The target was a helix-hairpin-helix domain-containing protein from Ideonella.

Target sequence: MKRRHWLVGCLACPVALCAAEATLEVNQANQAELEMLPGVGPALSEAILAERRRGGPFPDWRALQRRVKGLGPATARRLSQAGLRVNGVAY

Starting nanobody, numbered sequentially along the chain: EVQLVESGGGLVQAGGSLRLSCVASGIGANTDYMAWYRQPPGNERDWVATIEDDATLYADSVKGRFTVSRDNAKNTLYLQMNSLEPEDTATYYCWDIERKIWGQGTLVTVSS

Computed backbone of the complex, before any changes:
């Protein structure tokens, strides 16, 4: 991927392109990695890890949102934009 | 009260196949959000496969050999196990993810 500011026409997004390539797989992430995501504190990270341990890996975003309280559509969209993936799939 | 009962285990030669069943019974029973686990002798219970609605996921060690499915009319979860290896020897359990209940288990022994 090119490192220049860009393809013309977008003046305000130099850093966002670099961040968009970093992803975090929910089925493999540790607590520290989850808590680096925007809006993820200890309560949410611990809930994700507890459900992953108890019920096994999450097969998709629907399963993640069903099993983990507090992951509504807006939150899931925000976390996916920050790089969170479920089996490599964005929200 | 929901109960889960596994069946279909037994002794099979390496390279063989078995189909396990898990019947969910009781008021409110369904097989919408289910998983298979296994416990090898002397070891901890390991996740094998998950089915939540139509989404499936498999442990790397069984991917391509095992298939999870269900028959909602019978409230029955299935695990088709092909190309069995001695390392697949374990007691297999179904798990209801939402209700957090285990079945009693069914023993699978794979001999070389």
């Amino acid at each position: 991927m090119k490192r220049r500011h860009w393809l013309v026409g977008c003046l305000a997004c130099p850093v966002a392109l670099c961040a968009a390539e970093a992803t975090l797989e929910v089925n493999q992430a540790n607590q520290a990695e989850l808590e680096m995501l925007p809006g993820v504190g200890p309560a949410l990270s611990e809930a994700i890890l507890a459900e992953r341990r108890r019920g096994g890996p999450f097969p998709d975003w629907r399963a993640l949102q069903r099993r983990v309280k507090g992951l509504g559509p807006a939150t899931a969209r925000r976390l996916s934009q920050a790089g969170l993936r479920v089996n490599g799939v964005a929200y | 009260e929901v109960q889960l009962v596994e069946s279909g285990g037994g002794l099979v030669q390496a390279g063989g196949s078995l189909r396990l069943s898990c019947v969910a019974s009781g008021i409110g029973a369904n097989t919408d959000y289910m998983a298979w686990y296994r416990q090898p002798p002397g070891n901890e219970r390991d996740w094998v496969a998950t089915i939540e609605d139509d989404a499936t996921l498999y442990a790397d060690s069984v991917k391509g050999r095992f298939t999870v499915s269900r028959d909602n009319a019978k409230n029955t979860l299935y695990l088709q196990m092909n190309s069995l290896e001695p390392e697949d020897t374990a007691t297999y359990y179904c798990w209801d993810i939402e209700r957090k209940i285990w079945g009693q288990g069914t023993l699978v022994t794979v001999s070389s």

All structures and binding effects described here were computed, not measured.

## Candidate 1: Leu57Val and Lys100Leu

Leu57Val with Lys100Leu was flagged for a predicted loss of affinity relative to the starting design, the first baseline. In the binder's CDR2, Leu57 had rested against target Pro57 and Pro59. In CDR3, Lys100 had formed a salt bridge with target Glu51 while lying against the like-charged target Arg54. Valine's shorter reach may have cost contact with the prolines, but the candidate could not be placed reliably, and neither substitution was isolated.

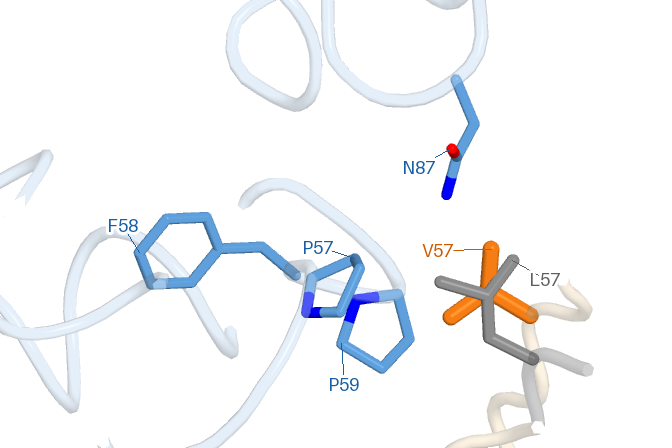
Leu57Val, with the old side chain in gray, the new one in orange, and target Pro57, Phe58, Pro59 and Asn87 in blue. Dashes in these pictures mark polar contacts in a single prediction; the text follows the consensus of the predictions, so the two can differ.

## Candidate 2: Thr56Met

With Thr56Met, the binder was predicted to engage the target less readily than the baseline. This CDR2 threonine had only grazed target Pro59, and the longer methionine yielded no dependable pose. So marginal a contact did not explain the loss.

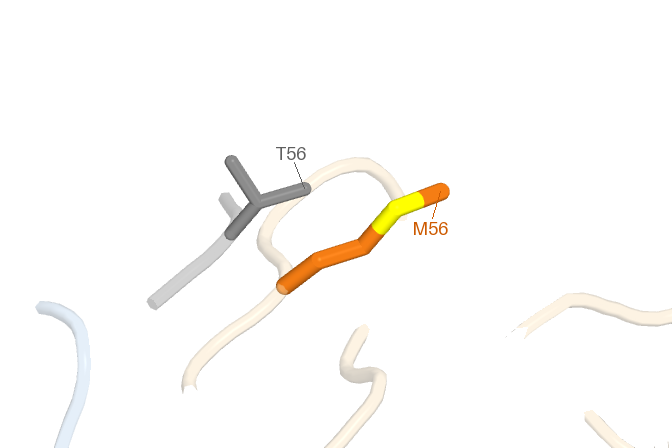
Thr56Met, with no target residue near enough to be drawn.

## Candidate 3: Thr56Phe

In the modelled complex, the Thr56Phe variant bound less favorably than the baseline. An aromatic ring replaced the threonine that had brushed target Pro59, and the binder's placement became uncertain. Two larger hydrophobic residues had now lost here, suggesting that the small, polar, beta-branched threonine suited the local structure of CDR2.

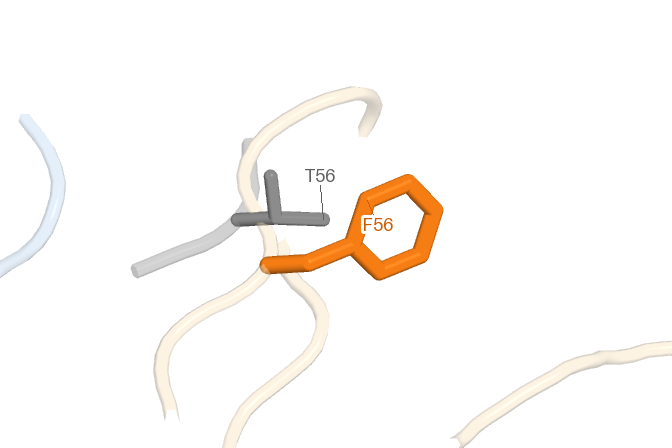
Thr56Phe, with no target residue within drawing range.

## Candidate 4: Tyr33Lys and Ile97Leu

Tyr33Lys with Ile97Leu brought a predicted drop in affinity. Binder Tyr33, in CDR1, had packed against target Arg66, and binder Ile97, in CDR3, against target Arg67. Lysine would put a positive charge where an aromatic ring had met an arginine, a plausible penalty. However, no trustworthy pose emerged, and leucine's different branching could also have contributed.

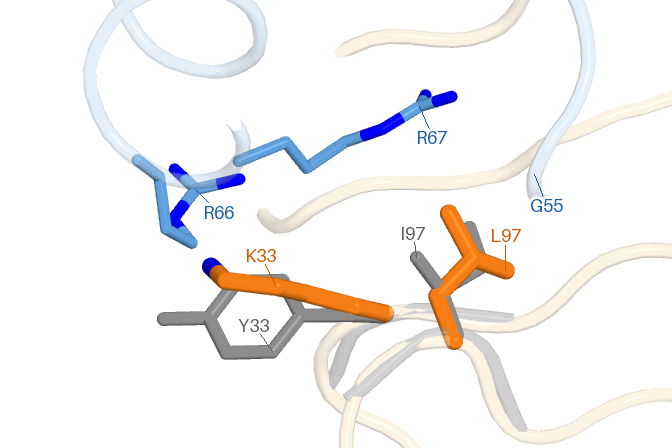
Ile97Leu and Tyr33Lys laid onto the baseline pose, with target Gly55, Arg66 and Arg67.

## Candidate 5: Tyr33Val and Leu57Ala

Carrying Tyr33Val and Leu57Ala, the nanobody was expected to bind less readily. Both substitutions shortened side chains that had touched the target, the first at Arg66 and the second at Pro57 and Pro59. Lost packing surface was a reasonable explanation, although the new contacts were unresolved and the two effects could not be separated.

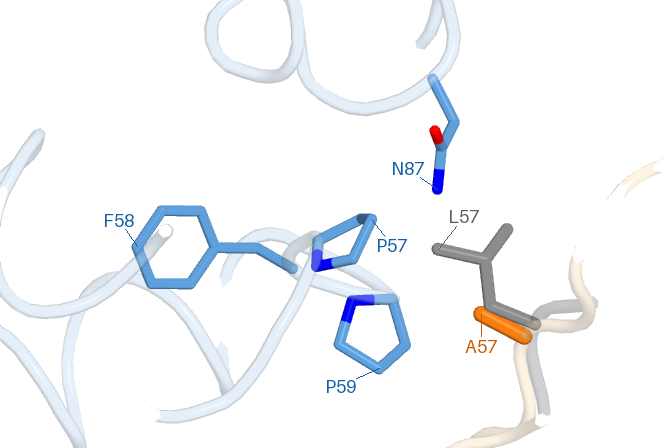
Leu57Ala beside target Pro57, Phe58, Pro59 and Asn87.

## Candidate 6: Tyr33Pro and Ile97Glu

The variant combining Tyr33Pro and Ile97Glu was computed to bind less favorably than the baseline. It replaced the side chains that had leaned on target Arg66 and Arg67, and it found no convincing orientation. Glutamate could in principle pair with an arginine, but any such benefit may have been outweighed by lost packing or by proline's restriction of the CDR1 backbone.

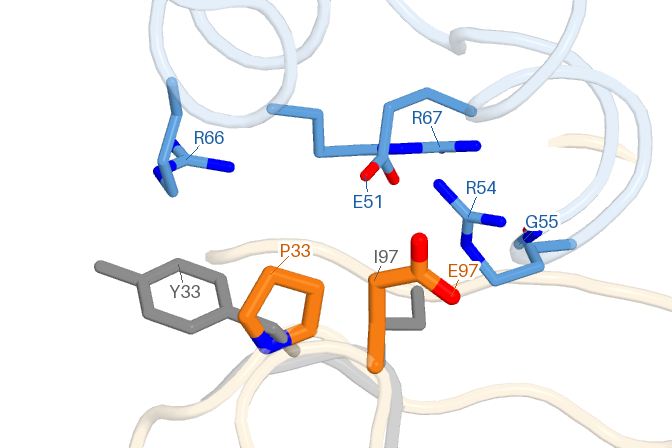
Ile97Glu and Tyr33Pro superimposed on the baseline pose, with target Glu51, Arg54, Gly55, Arg66 and Arg67.

## Candidate 7: Leu57Pro

Leu57Pro was flagged for a predicted affinity loss. The binder's leucine had spanned target Pro57 and Pro59, a natural match of nonpolar surfaces, whereas the variant had no well-defined pose. Proline offers less reach and lacks a backbone amide hydrogen, so it may have both thinned the packing and distorted CDR2.

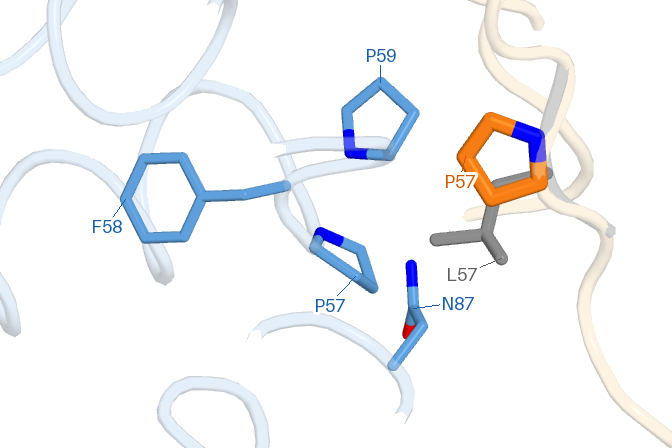
Binder Leu57Pro laid onto the baseline pose, with target Pro57, Phe58, Pro59 and Asn87.

## Candidate 8: Glu52Met and Lys100Tyr

After Glu52Met and Lys100Tyr, the nanobody was predicted to bind less readily. Its CDR2 Glu52 had touched target Pro59 and formed salt bridges with target Arg66 and Arg67, while its Lys100 had paired with target Glu51. Neither neutral replacement could keep those ion pairs, and the complex was poorly determined. Removing the carboxylate from the arginines was a likely cost, though it was not tested alone.

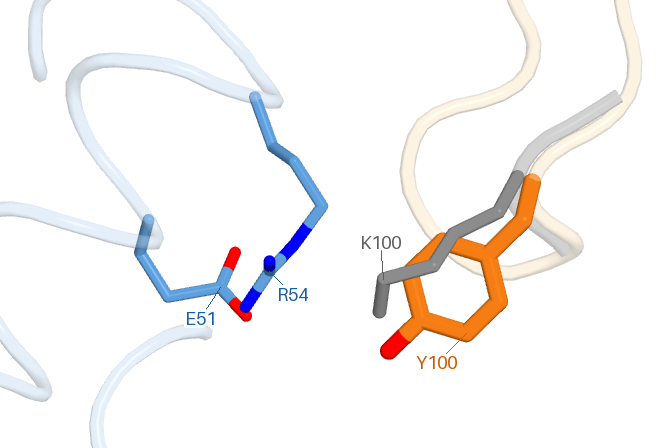
Lys100Tyr superimposed on the baseline pose, with target Glu51 and Arg54.

## Candidate 9: Asp54Gly

In the calculations, the Asp54Gly variant bound less favorably than the baseline. Binder Asp54, in CDR2, had made no lasting contact with the target, and the variant could not be positioned with confidence, so contacts offered no explanation. Glycine may have loosened the turn next to binder Glu52 and Asp53.

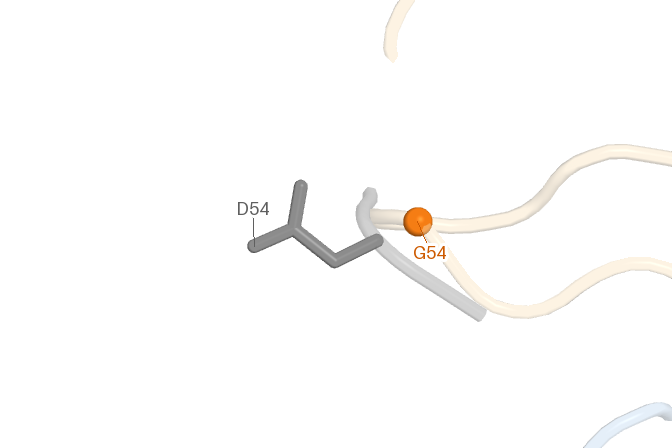
Asp54Gly, with no target residue close enough to appear.

## Candidate 10: Tyr33Glu and Lys100Pro

Tyr33Glu with Lys100Pro registered as a predicted loss of affinity. The binder gave up its ring against target Arg66 and its lysine between target Glu51 and Arg54, with no reliable new arrangement. An acid near Arg66 was evidently not enough in this pairing, although proline could independently have disturbed CDR3.

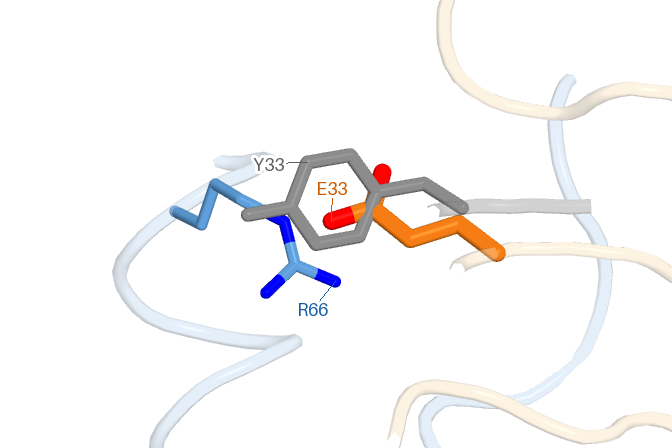
Tyr33Glu beside target Arg66.

## Candidate 11: Trp95Glu

With Trp95Glu, the binder was expected to associate less readily. This CDR3 tryptophan had formed a hydrogen bond to the backbone of target Arg54, while the variant's contacts remained uncertain. Glutamate has neither the indole's hydrogen-bond donor nor its broad surface, and either could have mattered more here than a charge complementary to arginine.

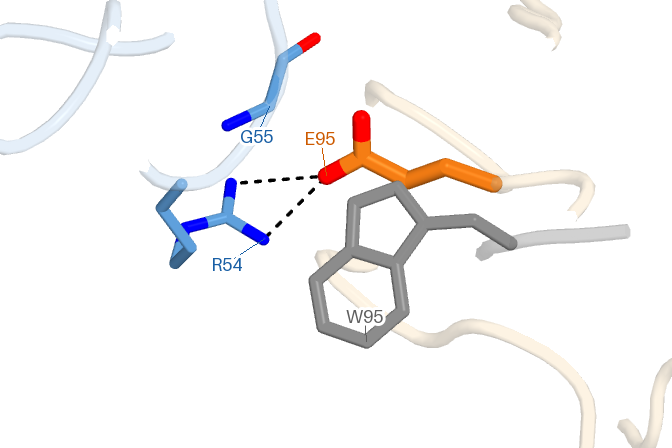
Trp95Glu beside target Arg54 and Gly55.

## Candidate 12: Tyr33Gly and Asp53Arg

Modelled with the target, the variant carrying Tyr33Gly and Asp53Arg bound less favorably than the baseline, which was still the starting design. Binder Asp53, in CDR2, had formed salt bridges with target Arg62 and Arg66. Arginine would turn that attraction into repulsion, while glycine removed the ring against Arg66. No credible pose was found, and either substitution could have been responsible.

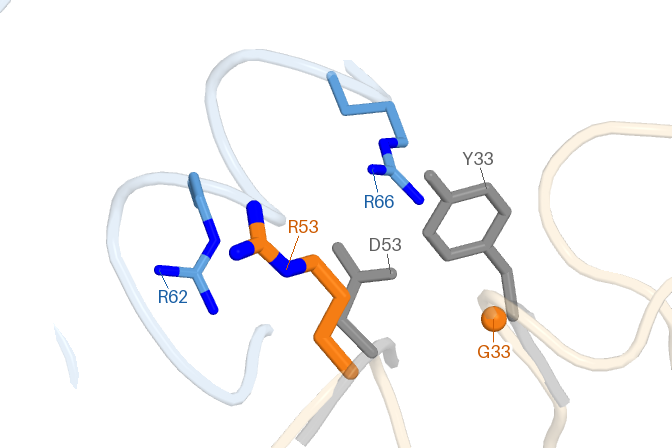
Asp53Arg and Tyr33Gly with target Arg62 and Arg66.

## Candidate 13: Lys100Asp

Lys100Asp was flagged for a predicted gain in affinity and became the new baseline. The lysine's salt bridge to target Glu51 disappeared, as did its close approach to the positive target Arg54. Aspartate itself made no steady contact.

The surrounding interface also shifted. Binder Ala55 gained packing against target Asp60, and binder Trp95 exchanged its hydrogen bond to the target Arg54 backbone for packing against target Gly55. Binder Ile97 left target Arg67 and gained a backbone hydrogen bond with Arg54, while framework Tyr37 lost its bond to the backbone of target Gly56. Relief of charge repulsion may have favored this arrangement. Leucine, tyrosine and proline had also removed the positive charge, but each came with a second substitution that could have masked a benefit.

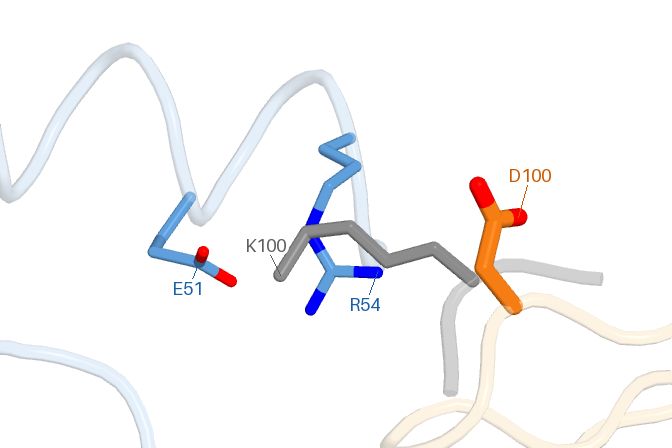
Lys100Asp with target Glu51 and Arg54.

## Candidate 14: Tyr33Leu

With Tyr33Leu added to the new baseline, the nanobody was predicted to bind far less readily. Tyrosine had lain against target Arg66, whereas leucine left the binder without a settled pose. This candidate isolated position 33 and suggested that hydrophobic bulk was insufficient. A flat aromatic ring can stack against arginine and attract its charge, which none of the replacements tried here could do in the same way.

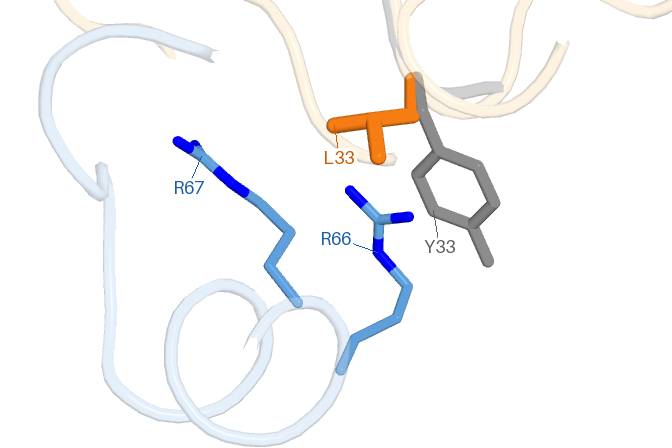
Tyr33Leu laid onto the baseline pose, with target Arg66 and Arg67.

## Candidate 15: Thr31Leu and Glu98Asp

In the computed complex, the variant with Thr31Leu and Glu98Asp bound more favorably than the baseline, and both substitutions were kept alongside Lys100Asp. Binder position 31, in CDR1, made no persistent contact before or after. In CDR3, Glu98 had also lacked a steady partner, but Asp98 formed a salt bridge with target Arg66. The shorter side chain may have positioned the same charge better, although a contribution from Leu31 could not be excluded.

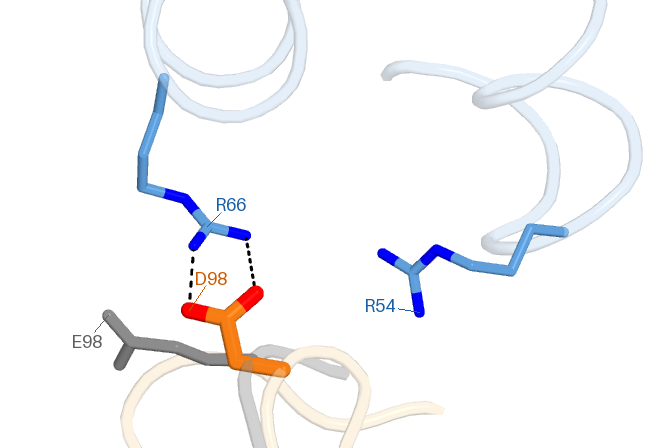
Glu98Asp with target Arg54 and Arg66.

## Candidate 16: Asn30Ser and Arg99Lys

Asn30Ser with Arg99Lys brought a predicted affinity gain, and both joined the baseline. Neither binder position, 30 in CDR1 or 99 in CDR3, touched the target consistently in either form. Both exchanges were conservative, one remaining polar and the other positive, and the contacts did not account for the improvement.

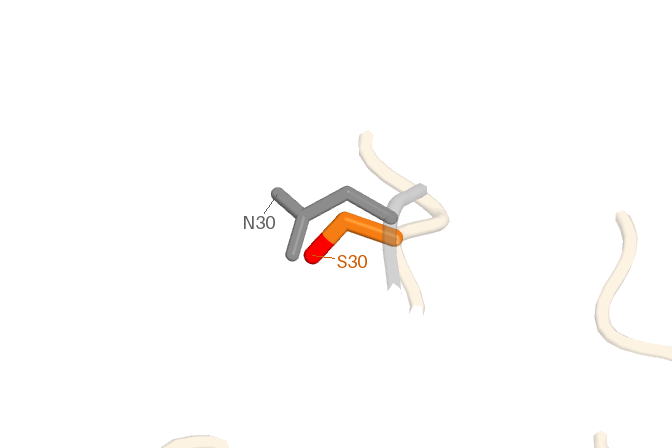
Asn30Ser, with no target residue near enough to be shown.

## The resulting design

Candidate 16 was the best overall, carrying Asn30Ser, Thr31Leu, Glu98Asp, Arg99Lys and Lys100Asp. It fared far better than the starting design in the predictions, and its interface was modelled with moderate confidence.

Final sequence: EVQLVESGGGLVQAGGSLRLSCVASGIGASLDYMAWYRQPPGNERDWVATIEDDATLYADSVKGRFTVSRDNAKNTLYLQMNSLEPEDTATYYCWDIDKDIWGQGTLVTVSS

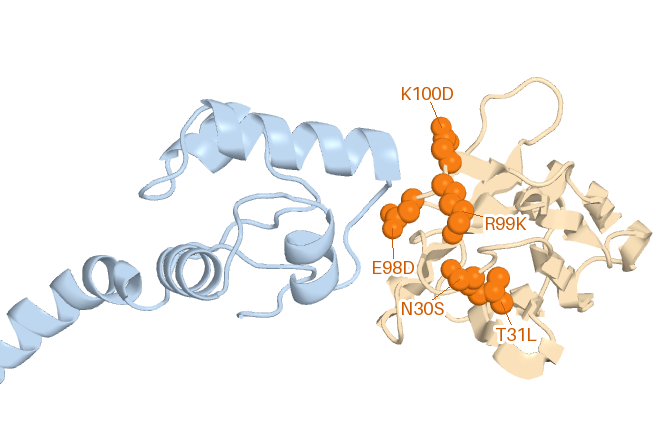
The whole final complex, with the target in pale blue, the binder in pale orange and the side chains that differ from the start as orange spheres.

The predictions favored a binder that met the target's helical arginines with acidic side chains and an aromatic ring. Binder Glu52 paired with target Arg66 and Arg67, binder Asp53 with target Arg62, and binder Asp98 with target Arg66, against which binder Tyr33 also packed.

The neighboring target loop called mainly for close packing. Binder Trp47 and Leu57 covered target Pro57, while binder Thr50, Glu52, Ala55 and Leu57 surrounded target Pro59, with Ala55 also reaching target Asp60. In CDR3, the bulky Trp95 lay against target Gly55, and Ile97 made a backbone hydrogen bond with target Arg54. Near that arginine, aspartate was preferred to lysine at binder position 100, even at the cost of a salt bridge.

The predictions disfavored leucine in place of the binder's Tyr33 ring, large hydrophobic residues at 56, proline at 57, glycine at 54 and glutamate at 95. Paired substitutions argued, less directly, against shortening Leu57, neutralizing Glu52 or bringing positive side chains up to the target's arginines.